The target is the HPt (histidine-containing phosphotransfer) domain-containing protein of Desulfonatronum thiosulfatophilum.

Target sequence: MAPNLLENTQTDQAVSAVFDREGLLRRLMGDEEMVFSIMDMFLKTAAERISELNTRFEKNDMPAIWNEAHAIKGSALNAGFSAIAEVGVRLEQAAKEQDVAHISNLLIELERQYNLAQRFHRQQ

Starting binder sequence: SLEARLRKLEEAYRFLEYFARALGEMLSSDDDDDDTAERFKETFDRLLNKIKSEIERVKAEMQ

Backbone model:
């Protein structure tokens, strides 16, 4: 069975689950270099915030975990990284509930989503 | 239309301003390296100037 435009749309949906590139591109009037610059700046900053989240988790600092998750969520939403933003939302709630096991699982998922986004970005 | 294009350009400008502010707040809380914040600011200024130039071009064409 030969590939068609619908299969390419499905590939775009898989990328869109990690990053809403098409939405960001439309907001920036089709400017590919602006989109790339925004992705690059977010991902570089997010790496540092994820490292800080792990540090705060080691210290069991729930308010700090909430603050870092909140910042990641806000920036990720604006940059179109909806999967990362969704994990941020869940991290905020888990920190409010002080659900240590759930936070641990969410940090693993956050790293997975970040790595997927970083690989997509590097392949551009 | 030129009016629709201008509206979209103005929306893009506001989006970039908002994103630059949000990102800067993330950087400023833990950033010992002022060079990173300065380079991001320079990148944002360049992007904003590109859009501003296009806004001026469209406004001139609408005259």
């Amino acid at each position: 069975m030969a590939p068609n435009l619908l299969e390419n749309t499905q590939t775009d949906q898989a990328v869109s689950a990690v990053f809403d590139r098409e939405g960001l591109l439309r907001r920036l009037m089709g400017d590919e270099e602006m989109v790339f610059s925004i992705m690059d700046m977010f991902l570089k900053t997010a790496a540092e915030r994820i490292s800080e989240l792990n540090t705060r988790f080691e210290k069991n600092d729930m308010p700090a975990i909430w603050n870092e998750a909140h910042a990641i969520k806000g920036s990720a939403l604006n940059a179109g990284f909806s999967a990362i933003a969704e994990v941020g939302v869940r991290l905020e709630q888990a920190a409010k509930e002080q659900d240590v096991a759930h936070i641990s699982n969410l940090l693993i998922e956050l790293e997975r989503q970040y790595n997927l986004a970083q690989r997509f970005h590097r392949q551009q | 239309s030129l009016e629709a294009r201008l509206r979209k350009l103005e929306e893009a400008y506001r989006f970039l301003e908002y994103f630059a502010r949000a990102l800067g707040e993330m950087l400023s809380s833990d950033d010992d390296d002022d060079d990173t914040a300065e380079r991001f600011k320079e990148t944002f200024d360049r992007l904003l100037n590109k859009i501003k130039s296009e806004i001026e071009r469209v406004k001139a064409e609408m005259q």

All structures are predicted, and every outcome rests on a computed score for the interface, not on measured binding.

## Variant 1

Lys8Phe + Leu23Ala + Asp30Tyr + Phe44Ala alters both binder helices and the intervening loop. In the parent, initially the starting design, Lys8 meets target Met29, Leu23 meets target Met41 and Thr45, Phe44 shares Met41, and Asp30 has no stable partner. The calculation disfavors the variant. No reliable pose emerges; the alanines may leave Met41 poorly covered, but their effect is not isolated.

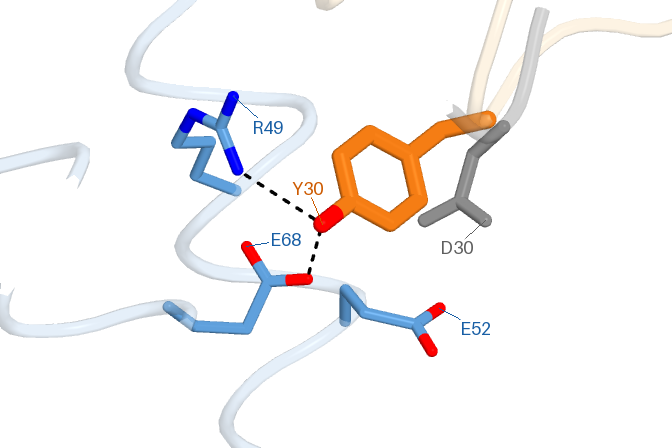
Asp30Tyr with target Arg49, Glu52 and Glu68, showing the old side chain in gray, the new in orange and target residues in blue. Only one of the repeated predictions is pictured each time, with dashes for its possible hydrogen bonds; the text goes by what most predictions agree on, which may be fewer bonds.

## Variant 2

Leu27Asn replaces a helix 1 leucine resting against target Thr45. The result is inferior by the score, and its placement is uncertain. A polar amide probably substitutes poorly for this hydrophobic contact.

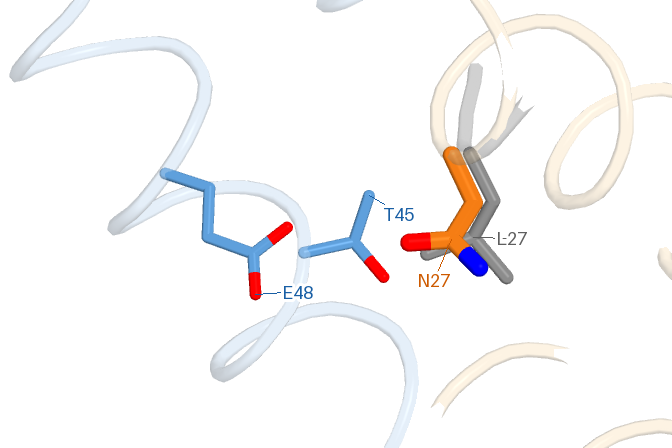
Leu27Asn with target Thr45 and Glu48.

## Variant 3

Tyr18Phe removes a hydroxyl from a helix 1 ring that only grazes target Asn78. The score is essentially unchanged, and tyrosine stays. Phenylalanine settles against Asn78, suggesting that either ring serves in this parent.

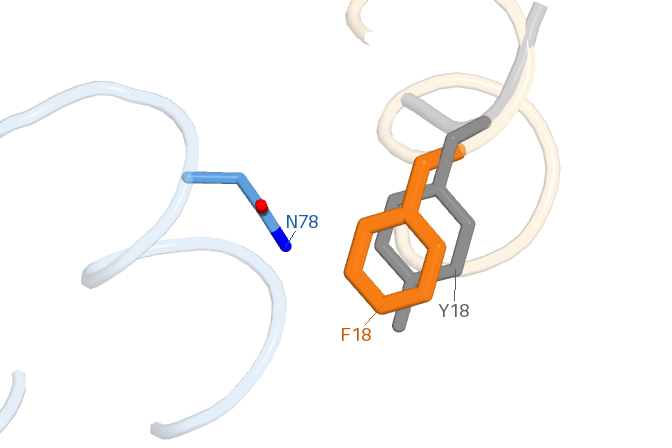
Tyr18Phe with target Asn78.

## Variant 4

Phe44Leu shrinks a helix 2 side chain touching target Met41. Favored by the calculation, this variant becomes the parent. Leucine retains the contact, while binder Ser29 and Phe40 gain target Arg49 and Lys44, respectively, and binder Phe19 loses target Ala79. The smaller hydrophobic group may let the helices seat more comfortably.

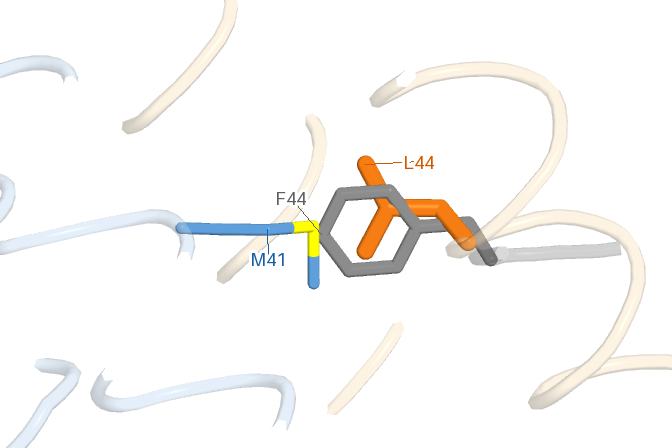
Phe44Leu with target Met41.

## Variant 5

Lys8Val + Leu23Met + Thr36Trp + Ile51Val changes both helices. Lys8 lies against target Met29, Leu23 against target Met41 and Thr45, and Ile51 against target Met34; Thr36 has no consistent contact. The combination is far inferior by the score. Without a dependable model of the complex, the cause remains unresolved.

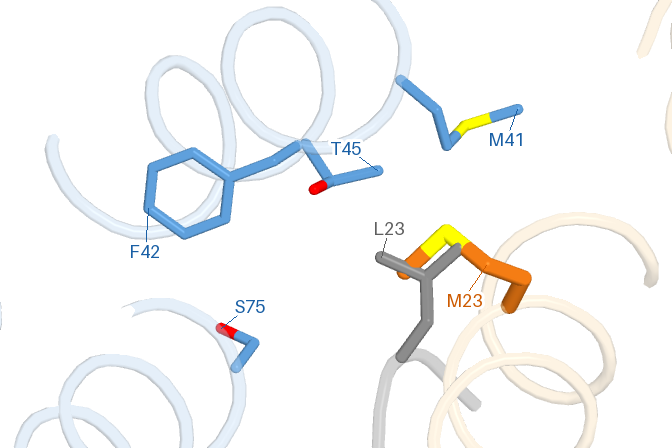
Leu23Met with target Met41, Phe42, Thr45 and Ser75.

## Variant 6

Asp30His replaces a loop aspartate that now forms salt bridges with target Arg49 and Arg56, though it also lies near the target's acidic Glu52 and Glu68. The calculation strongly disfavors it. No credible pose results, which suggests that attraction to the arginines outweighs repulsion from the glutamates.

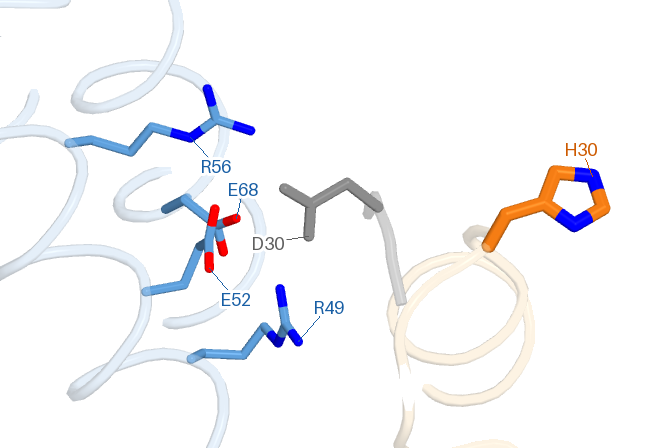
Asp30His, overlaid on the parent's pose, with target Arg49, Glu52, Arg56 and Glu68.

## Variant 7

Leu47Lys introduces a charge where helix 2 touches target Met34. By the score, the variant is inferior. Lysine keeps Met34 and forms a salt bridge with target Asp31, but the binder shifts: its Leu23 loses target Thr45, and its Met26 loses target Phe42 and Ile72. In this parent, those losses may outweigh the new contacts.

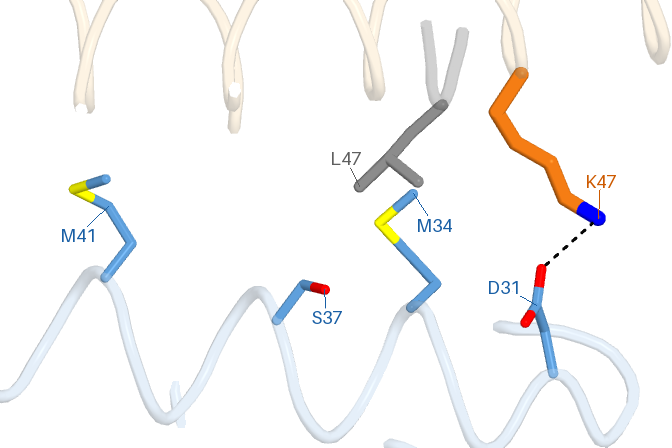
Leu47Lys with target Asp31, Met34, Ser37 and Met41.

## Variant 8

Arg5Tyr + Leu47Phe + Lys50Arg + Lys52Gln alters both ends of the binder. Arg5 touches target Met29, Leu47 and Lys50 touch target Met34, and Lys50 also pairs with target Asp31; Lys52 lacks a regular partner. The variant is superior by the score, and all four substitutions are carried forward.

Tyr5 keeps Met29, Phe47 spans target Leu28, Asp31 and Met34, Arg50 retains only the salt bridge, and Gln52 stays unengaged. The pose shifts, bringing binder Leu16, Phe19 and Leu27 onto target Met34, Ala79 and Met41, respectively, while some contacts lapse. Broader hydrophobic coverage may help, but no single substitution can be credited.

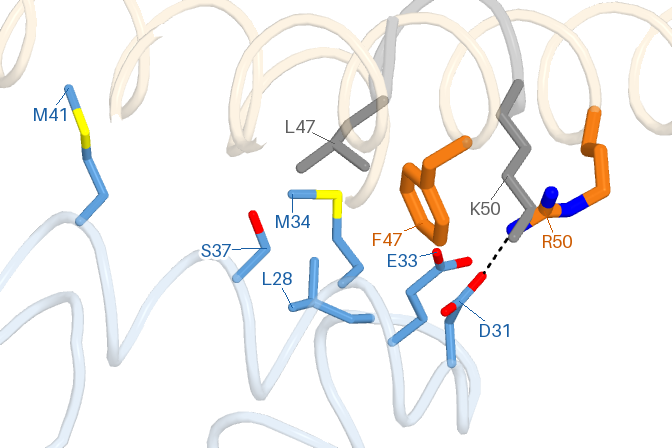
Leu47Phe + Lys50Arg with target Leu28, Asp31, Glu33 and Met34.

## Variant 9

Leu9Phe enlarges a helix 1 residue lying against target Met29. The calculation disfavors the change. The ring keeps Met29 and binder Ala12 gains it, but binder Lys8 loses it, and binder Thr36 and Ala37 leave target Met41. The added bulk may tilt the binder.

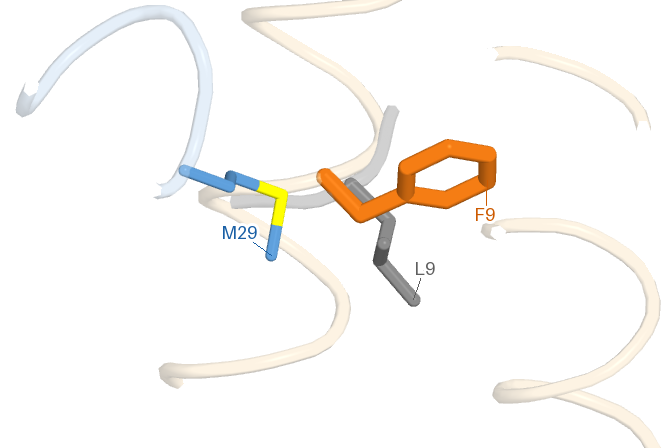
Leu9Phe with target Met29.

## Variant 10

Leu16Phe + Phe19Leu + Asp31Ser + Asp33Asn changes helix 1 and the loop. Leu16 contacts target Leu28, Met34 and Ile38, and Phe19 contacts target Ile38, Asn78 and Ala79. Binder Asp31 lies near like-charged target Glu48, while binder Asp33 brushes target Lys44. This variant proves far inferior by the score and cannot be placed reliably. Exchanging the side chains around Ile38 may spoil the fit, although the lost charges could also matter.

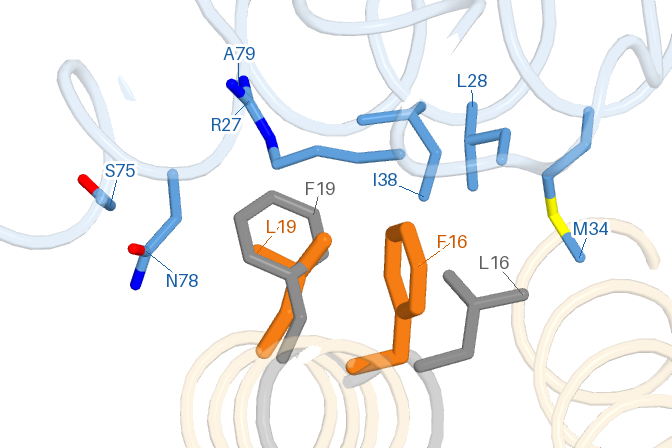
Leu16Phe + Phe19Leu with target Leu28, Met34, Ile38, Asn78 and Ala79.

## Variant 11

Phe15Leu replaces a helix 1 ring touching target Leu24, Leu28 and Asn78. The calculation favors this variant, making it the parent. Leucine trades Leu24 for target Arg27. Binder Ala12 reaches target Met29, and binder Tyr18 forms hydrogen bonds to the backbone of target Gly74 and Ser75, though binder Leu16 loses target Ile38. Less bulk plausibly allows the helix a closer approach.

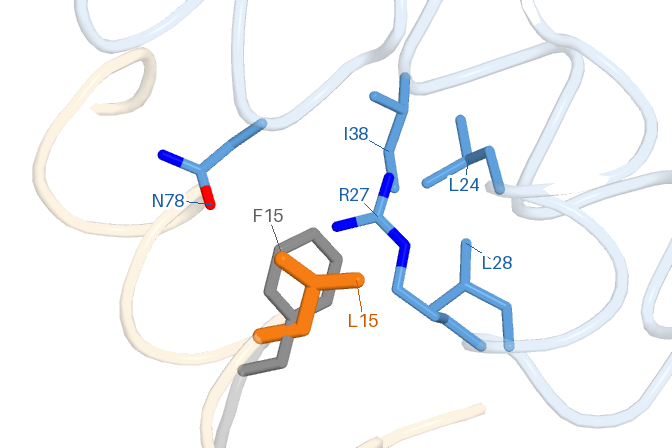
Phe15Leu with target Leu24, Arg27, Leu28 and Asn78.

## Variant 12

Leu23Ile moves the branch point of a helix 1 side chain contacting target Met41, Phe42 and Thr45. The isomer is inferior by the score. It reaches only Met41, and the binder loses its hydrogen bond to target Gly74 and its salt bridge to target Lys44. Leucine's shape, beyond its hydrophobicity, appears to matter.

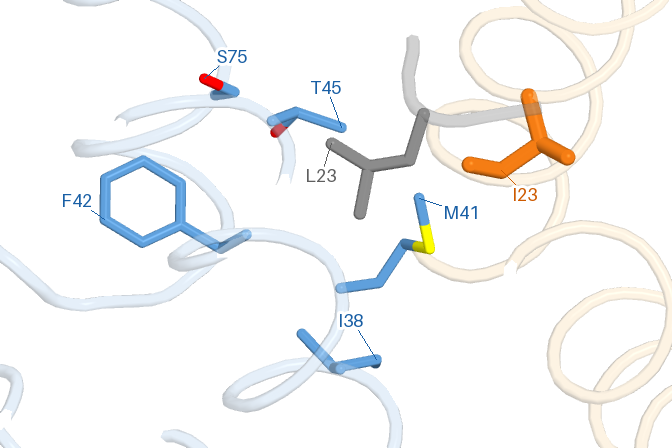
Leu23Ile with target Met41, Phe42 and Thr45.

## Variant 13

Lys8Val + Ala37Met + Phe40Ser + Arg46Asn mainly alters helix 2. Lys8 touches target Met29, Ala37 touches target Met41, Phe40 covers target Met34, Ser37, Ile38 and Met41, and Arg46 pairs with target Glu33. The set is disfavored by the calculation.

In a shifted pose, Val8 keeps Met29, Met37 meets target Lys44 and Glu48, and Asn46 disengages. Ser40 retains only Met41 and adds a hydrogen bond to Lys44. Losing the ring and the salt bridge may both contribute.

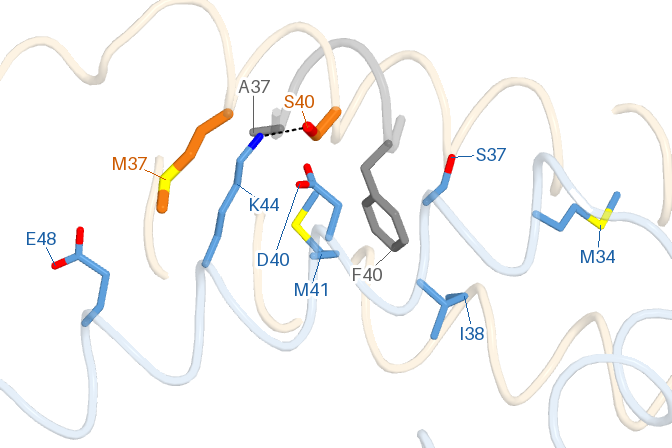
Ala37Met + Phe40Ser with target Met34, Ser37, Ile38, Met41, Lys44 and Glu48.

## Variant 14

Ala12Leu enlarges a small helix 1 residue beside target Met29. The score marks it as far inferior. Leucine adds target Leu28, but binder Leu15 and Leu16 both lose that residue, and binder Tyr5 loses Met29. The larger side chain probably props the helix away from the surface.

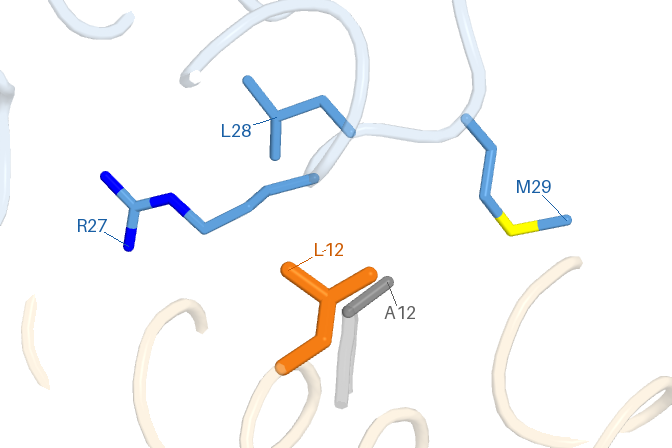
Ala12Leu with target Arg27, Leu28 and Met29.

## Variant 15

Lys8Glu + Ala37Val + Phe40Leu + Phe47Tyr changes both helices. Lys8 adjoins target Met29 and Ala37 adjoins target Met41; Phe40 covers target Met34, Ser37, Ile38 and Met41, and Phe47 covers target Leu28, Asp31 and Met34. The combination is heavily disfavored by the calculation. Its binding mode is undetermined, so contacts offer no explanation.

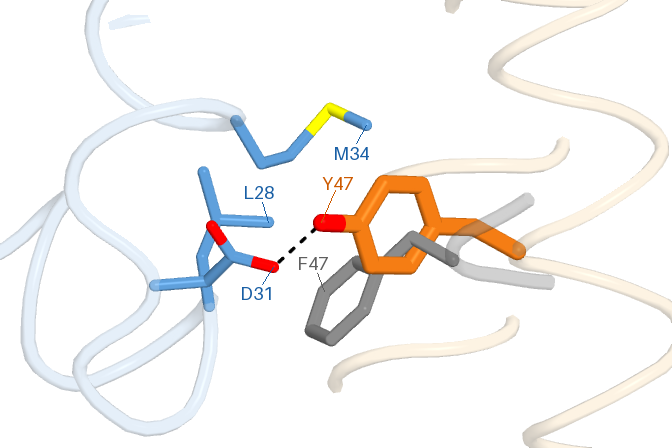
Phe47Tyr with target Leu28, Asp31 and Met34.

## Variant 16

Phe47Lys replaces the helix 2 ring lying against target Leu28, Asp31 and Met34. The calculation rates it about equal to the parent, which is retained. Lysine keeps Met34 and forms a salt bridge with Asp31, while binder Leu23 loses target Phe42 and Thr45. The ring thus seems dispensable, and since lysine was inferior to leucine in an earlier parent, preferences here probably depend on context.

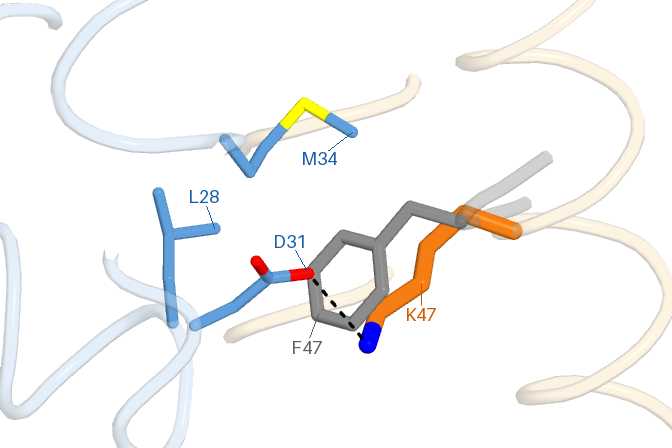
Phe47Lys with target Leu28, Asp31 and Met34.

## The resulting design

The best design is variant 11, carrying Arg5Tyr + Phe15Leu + Phe44Leu + Leu47Phe + Lys50Arg + Lys52Gln. It is far superior to the start by the score, and its interface is predicted with confidence.

Final sequence: SLEAYLRKLEEAYRLLEYFARALGEMLSSDDDDDDTAERFKETLDRFLNRIQSEIERVKAEMQ

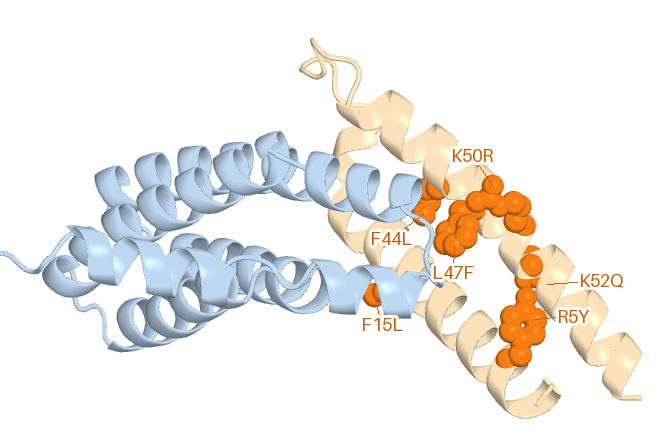
The final complex, with the target in pale blue, the binder in pale orange and the substituted side chains as orange spheres.

The predictions favor closely fitted hydrophobic side chains over target Leu28, Met29, Met34, Ile38 and Met41. On binder helix 1, they favor leucine at 9, 15 and 23, a small residue at 12 and a nonpolar one at 27. Leu16 and Phe19 complete this face, and Tyr18 reaches the target backbone. On helix 2, leucine is preferred to phenylalanine at 44, while position 47 accepts phenylalanine or lysine. Phe40 makes broad contact, though it is never tested alone.

Complementary charges border this surface: binder Asp32 pairs with target Lys44, and binder Arg39, Arg46 and Arg50 with target Asp40, Glu33 and Asp31, respectively. The calculations also favor keeping binder Asp30, despite its lack of a steady contact in the final model. They argue against extra bulk at 9 or 12, altered branching at 23, and new contacts gained at the expense of the surrounding fit.